The target was the starvation-inducible DNA-binding protein from Bacteroidota.

Target sequence: MTINIGITEKNRKHITNELSKILADEFVLFTKTKKAHWNVEGIDFYEKHNFFEAQANQIDEFIDNIAERIRTLGHYTPASLKSYLELTQLAEPISKYDSQSLINALLADHEIIIIQLRRNINIFANDYDDPGTSDFITGLMKDHEKMAWFLRSLLK

Starting binder: GLLSEEEKREFVKEIQELALNFLEGRGDFSLFEKLKKYIPPEILEEVKELLKKGDEYSITMAANILIKQINEA

Here is the predicted structure of the unmutated complex.
């Protein structure tokens, strides 16, 4: 079936390829945030256990929204752990479970995702004729920026 | 690109191990001889400086940068 929404198939493919990479990153970040939620140790355990749970829930919403945007643009979404590991730019190792070490690792992940999203905002709107997806990832970038602010605030 | 999908996966495995080794205090730069064929030298210098700092943020950022570069090669 042909999709006639004012964006060429070539451009929709470029956009969904980039969204698939971001989706993979969100899944790995989700998993690492759950790792932090499950494994944090220290005097601040209760606060950080709950904090990491809330962040994981927010990332879970990002995952659904990205996957459904890919579908809206007419492509199937990657939906296997193998494909996510092949697409992600995030390293998986975290070796220490105090809250400061966990927060530092997650902050690095949020920041590289923010940088990727920022690069794509103008490309999607201007090069690929999709201001709708550009607006979508702008919102995602701003949510990640706020989450990163919270993480940095906990390192003070 | 310069790398097949299989080659990218092998490099990513090596970068994951490099990250773990630095996090455990036993990292070295031996992988960089292979990486310099595919990653610009200014980026490799940035990554080396991050790895030398040795904290969790810097090591994670370094590994993420390397993986991104390999996936784009």
């Amino acid at each position: 079936m042909t999709i006639n929404i004012g964006i060429t198939e070539k451009n929709r493919k470029h956009i969904t390829n980039e969204l698939s990479k971001i989706l993979a990153d969100e899944f790995v970040l989700f998993t690492k945030t759950k790792k932090a939620h499950w494994n944090v140790e220290g005097i601040d355990f209760y606060e950080k256990h709950n904090f990491f749970e809330a962040q994981a829930n927010q990332i879970d919403e990002f995952i659904d929204n990205i996957a459904e945007r890919i579908r809206t643009l007419g492509h199937y979404t990657p939906a296997s752990l193998k494909s996510y590991l092949e697409l992600t730019q995030l390293a998986e190792p975290i070796s220490k479970y105090d809250s400061q070490s966990l927060i530092n690792a997650l902050l690095a992940d949020h920041e590289i995702i923010i940088i990727q999203l920022r690069r794509n905002i103008n490309i999607f709107a201007n090069d690929y004729d999709d201001p709708g997806t550009s607006d979508f990832i702008t919102g995602l970038m701003k949510d990640h920026e706020k989450m990163a602010w919270f993480l940095r605030s906990l390192l003070k | 690109g310069l790398l097949s999908e299989e080659e990218k996966r092998e490099f990513v495995k090596e970068i994951q191990e490099l990250a773990l080794n630095f996090l455990e205090g036993r990292g070295d730069f031996s992988l960089f001889e292979k990486l310099k064929k595919y990653i610009p030298p200014e980026i490799l210098e940035e990554v080396k400086e991050l790895l030398k700092k040795g904290d969790e943020y810097s090591i994670t950022m370094a590994a993420n940068i390397l993986i991104k570069q390999i996936n784009e090669a």

All structures and binding outcomes described here were predicted by computation, and none was measured.

The first variant, Y57E+I65L, ranked far worse than the starting design and could not be placed reliably on the target. Binder Y57 had rested against target N104, L107, A108 and E111, hydrogen-bonding to E111, whereas I65 only grazed target I112. Replacing the ring with an acid beside another acid was the likelier cause, though neither substitution was tested alone.

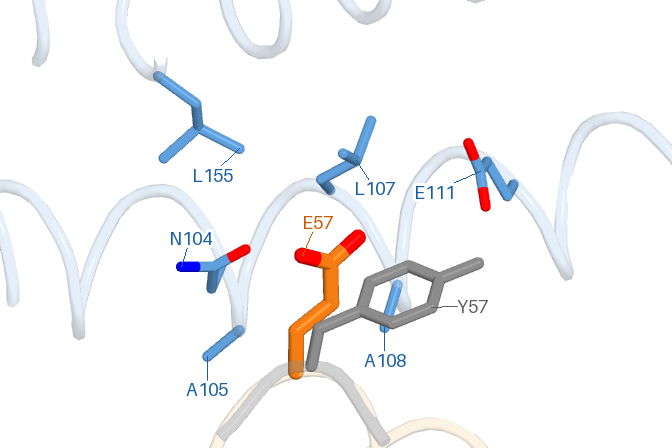
Y57E overlaid on the earlier pose near target N104, L107, A108 and E111, with the old side chain gray, the new one orange and target residues blue. Dashes in these pictures mark polar contacts in a single prediction; the discussion ignores those that don't recur across predictions.

R9E+E24A+E72T also scored far below the start, with no dependable binding geometry. It removed the salt bridges from binder R9 to target E86 and from binder E72 to target R119, while E24 had hardly reached target S95. Charge repulsion between the new E9 and target E86 may have added to the loss.

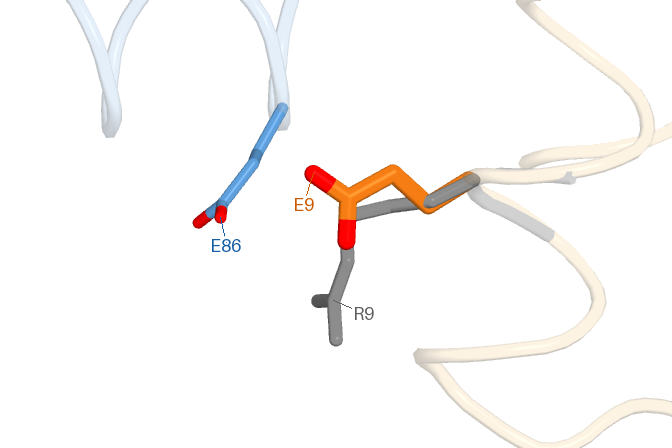
R9E overlaid on the earlier pose beside target E86.

Q16N+M61R+N64H ranked about level with the start, which remained the current lead. Binder N16 kept the hydrogen bond to the target E92 backbone but leaned on P93 instead of A91. H64 touched more of the target and still bonded to D109, yet gave up the bond to the A91 backbone. R61 only skimmed target A108, and binder T60 lost target A105. These exchanges may have cancelled out.

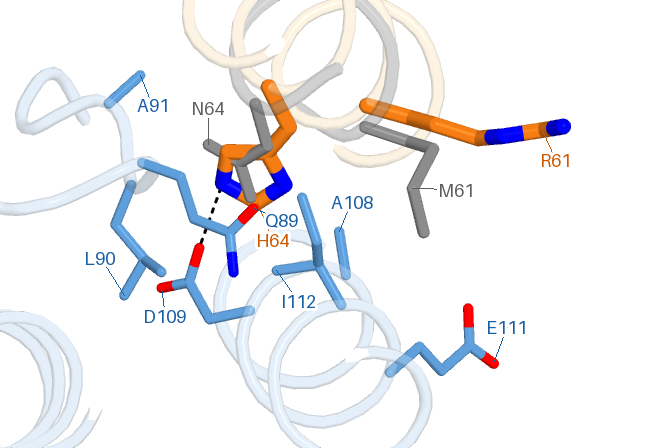
N64H and M61R near target L90, A91, A108, D109 and I112.

M61F+N71R brought a predicted gain and became the current lead. On binder helix 4, M61 had contacted only target A108, whereas F61 also covered E111, I112 and I115. N71 had hydrogen-bonded to the target T88 backbone; R71 added the backbones of L85 and E86 and lay along E86 and L87. Arginine's long reach and multiple donors suit exposed carbonyls at a helix end, but either substitution could have supplied the gain.

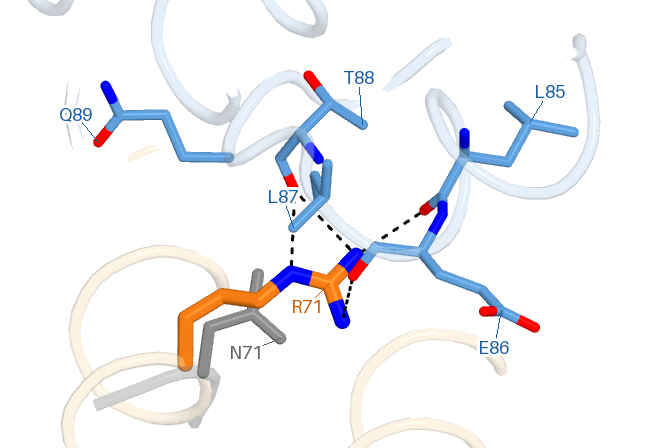
N71R beside target L85, E86, L87 and T88.

R9K+F61V scored below the current lead. Binder K9 stayed against target E86 and formed a salt bridge that R9 lacked in this lead's model. The short V61, however, reached only target A108, so the lost coverage of E111, I112 and I115 was a plausible cost.

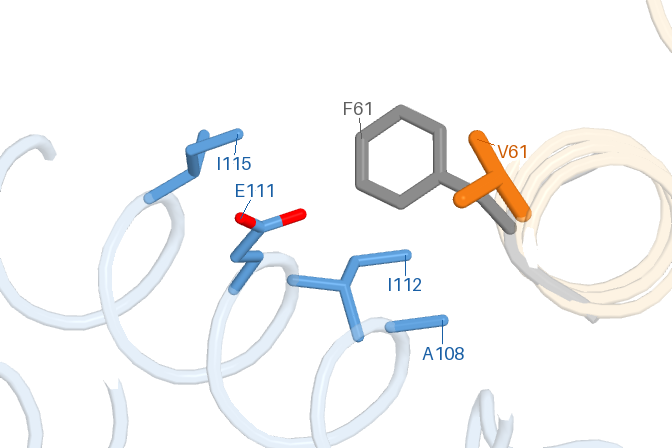
F61V facing target A108, E111, I112 and I115.

With L23Y+F61M came another predicted loss. Binder Y23 kept the leucine's contact with target P93, added a hydrogen bond to its backbone and reached I94, while binder Q16 also met P93. M61 drew back to target A108 alone. The added loop contacts apparently did not compensate, or the tyrosine carried a cost of its own.

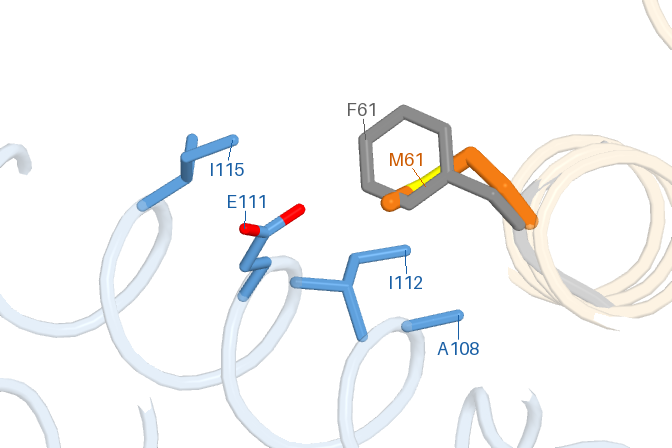
F61M beside target A108, E111, I112 and I115.

I67Y+K68R ranked far worse, leaving the binder's position uncertain. Binder I67 had nestled against target Q89 and A91, and K68 had touched Q89 and hydrogen-bonded to Q116. The tyrosine may have crowded the loop, and arginine preserved an unfavorable positive charge near target R119.

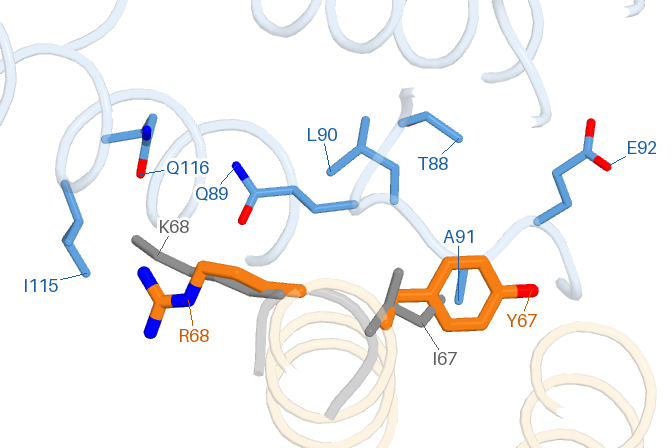
K68R and I67Y near target Q89, A91 and Q116.

E5Q+F61K scored above the current lead and replaced it. Binder position 5 had no consistent target contact before or after, and K61 merely brushed target A108, surrendering the ring's broad coverage. Contacts did not explain the gain, but it showed that a large hydrophobic residue at 61 was not required. Both substitutions made the binder more positive, which may have suited nearby target acids such as E86 and E111.

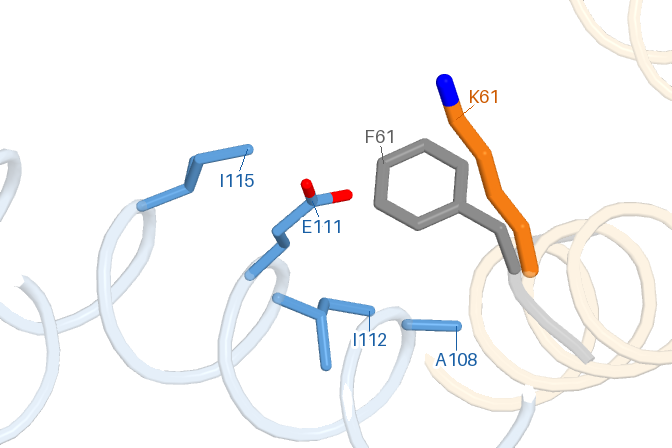
F61K near target A108, E111, I112 and I115.

T60V+K61Y gave a predicted loss. Binder V60 met target A105 and A108 just as threonine had, and Y61 rested on A108 without the spread seen for phenylalanine. The contacts offered little explanation, although losing the lysine's charge or the threonine's hydroxyl might have mattered.

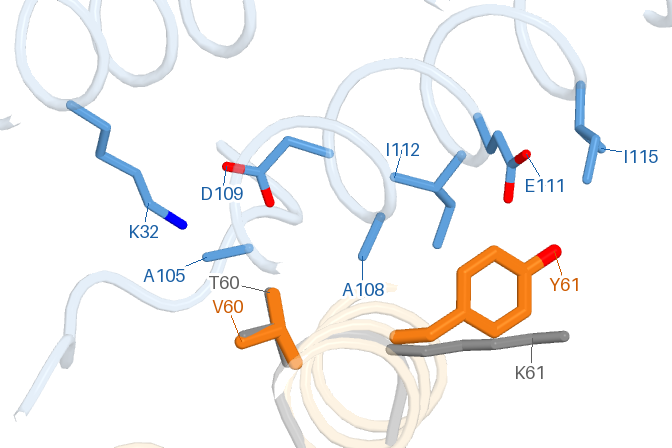
T60V and K61Y facing target A105, A108 and E111.

R9E+L23I+K68F scored far below the current lead. Binder E9 turned the salt bridge with target E86 into a close pairing of negative charges, a probable penalty. F68 kept target Q89 and removed the charge near R119, but lost the hydrogen bond to Q116. I23 stayed on target P93, which gained contact with binder A19 and lost it with binder L20.

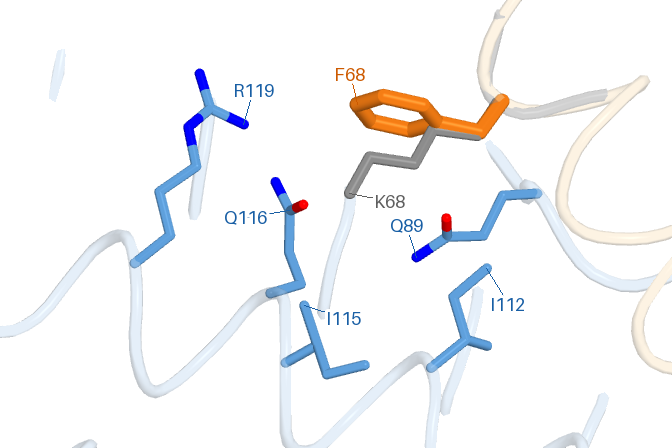
K68F near target Q89, Q116 and R119.

For Q16L+Y57V+R71H the predicted loss was large, and no trustworthy complex emerged. Leucine could not reproduce the hydrogen bond from binder Q16 to the target E92 backbone, and valine lacked Y57's reach and its bond to target E111. Histidine was probably too short to span the target L85, E86 and T88 backbones as R71 had. The individual costs could not be separated.

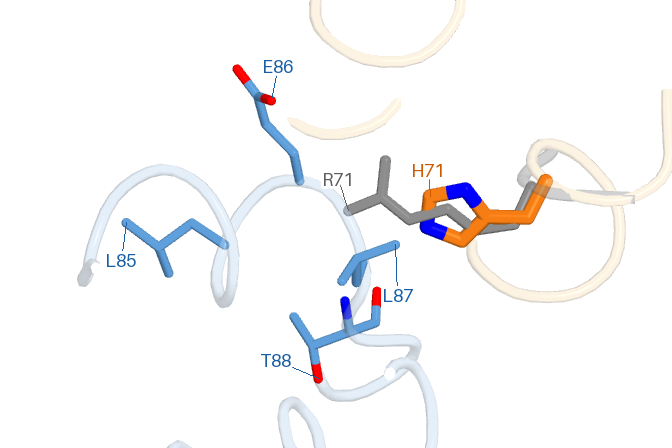
R71H overlaid on the earlier pose beside target L85, E86, L87 and T88.

Q16R+L23M+K61E likewise ranked far worse, without a reliable docked structure. Binder Q16 had fitted against target A91 and bonded to the E92 backbone, where arginine may have been too long. L23 had rested on target P93. E61 put an acid near target E111, possibly causing repulsion that the lysine had avoided.

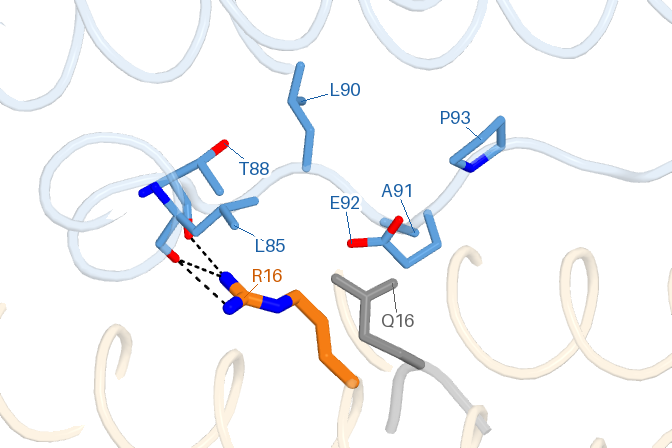
Q16R beside target A91, E92 and P93.

L23M+E72F left the ranking essentially unchanged and was not kept. The flexible binder M23 extended from target P93 to I94 and S95. F72 gave up the salt bridge to target R119 and only grazed target K21, while binder Q16 and E56 lost target A91 and A105, respectively. Better loop coverage may have offset these losses.

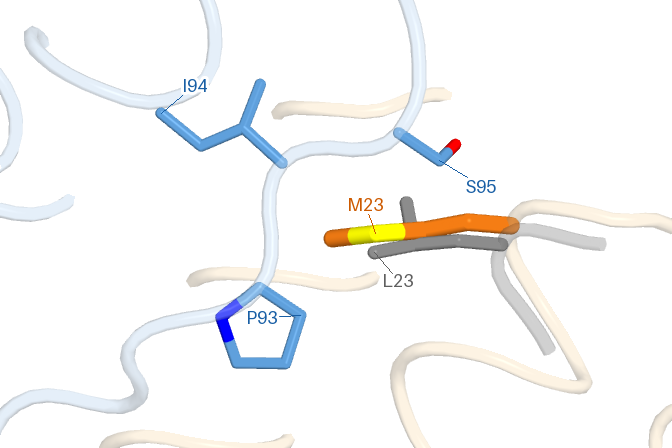
L23M along target P93, I94 and S95.

L23M+E56I+K68Q ranked better and became the current lead. Binder M23 again covered target P93, I94 and S95, and binder L20 gained S95. I56 kept target S101 and A105, trading the glutamate's bond to the S95 backbone for nonpolar contact with I94. Q68 exchanged the hydrogen bond to target Q116 for one to Q89, reached I112 and removed the positive charge near R119. Hydrophobic enclosure of I94 and relief of repulsion were both plausible contributors.

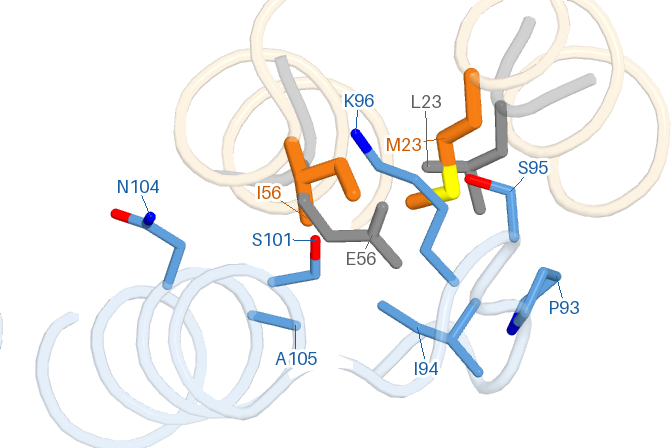
E56I and L23M around target P93, I94, S95, S101 and A105.

I67G+Q68S scored below the current lead. Binder G67 lost target A91 and scarcely met Q89, and S68 kept a hydrogen bond to Q89 but fell short of I112. Elsewhere, binder A19 reached target P93 and binder R71 bonded to the target K21 backbone, but binder Q16 and L20 lost P93, and L20 also lost S95. The smaller residues probably left a gap, and glycine may have loosened the helix.

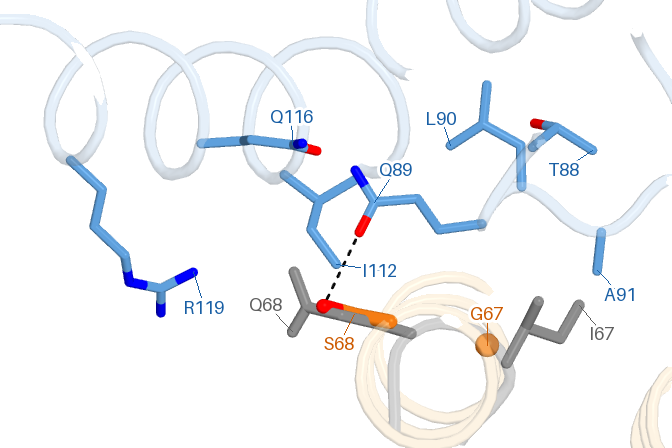
Q68S and I67G near target Q89, A91 and I112.

R9M+Y57I produced a large predicted loss. Binder M9 lay against target L85 and E86, and binder Q5 also reached E86, but the salt bridge was gone. I57 retained target N104 and L107 while losing A108, E111 and the hydrogen bond. Nonpolar contact appeared to be a poor replacement for at least one of these polar interactions.

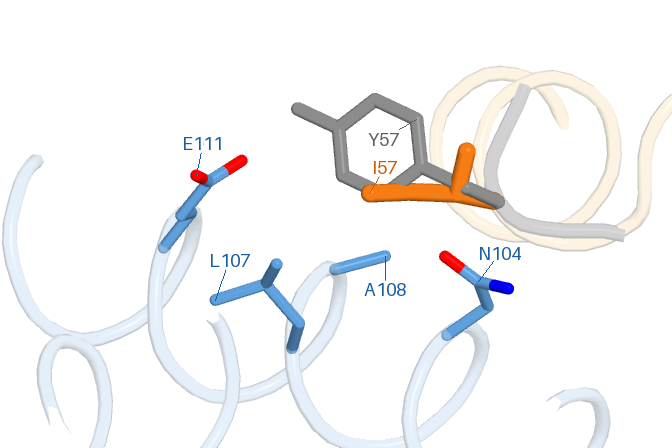
Y57I facing target N104, L107, A108 and E111.

The best design overall carried E5Q+L23M+E56I+M61K+K68Q+N71R. It ranked far better than the start and had a confidently predicted interface.

Final binder: GLLSQEEKREFVKEIQELALNFMEGRGDFSLFEKLKKYIPPEILEEVKELLKKGDIYSITKAANILIQQIREA

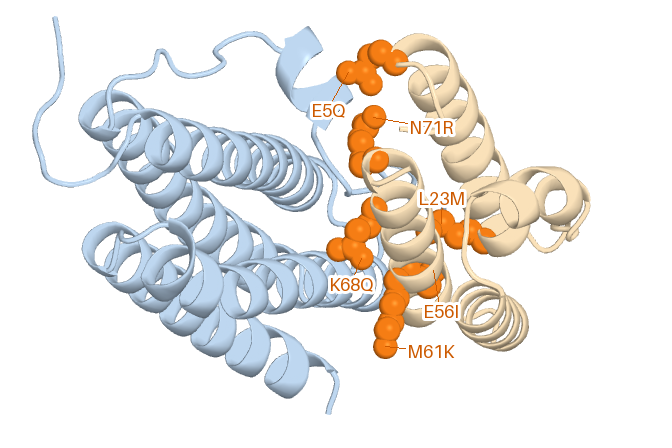
The final complex, with the target pale blue, the binder pale orange and side chains that differ from the start as orange spheres.

The predictions favored a binder that held the target's T88 to S95 loop and the helix that follows it, though the evidence came entirely from combined substitutions. On binder helix 1, they favored R9 paired with target E86, a hydrogen-bonding amide at 16 for the E92 backbone, and nonpolar L20 and M23 over the stretch from P93 to S95.

On binder helix 4, they favored hydrophobic I56 against target I94, and Y57 spanning N104 to E111 with its hydrogen bond. Compact T60 faced target A105 and A108, and N64 bonded to A91 and D109. Nonpolar I67 and neutral, polar Q68 fitted around target Q89, and R71 reached the backbones of L85, E86 and T88. Binder E72 paired with target R119, although one variant dropped that bridge without a net loss. At binder position 61, lysine and phenylalanine each appeared in a predicted gain, so contact area alone was a poor guide.

The predictions argued against acids at binder positions 9 and 61, against shrinking 67 and 68 together, and against large aromatics at those positions. Every variant that replaced Y57 ranked far worse, making that tyrosine the strongest candidate to preserve.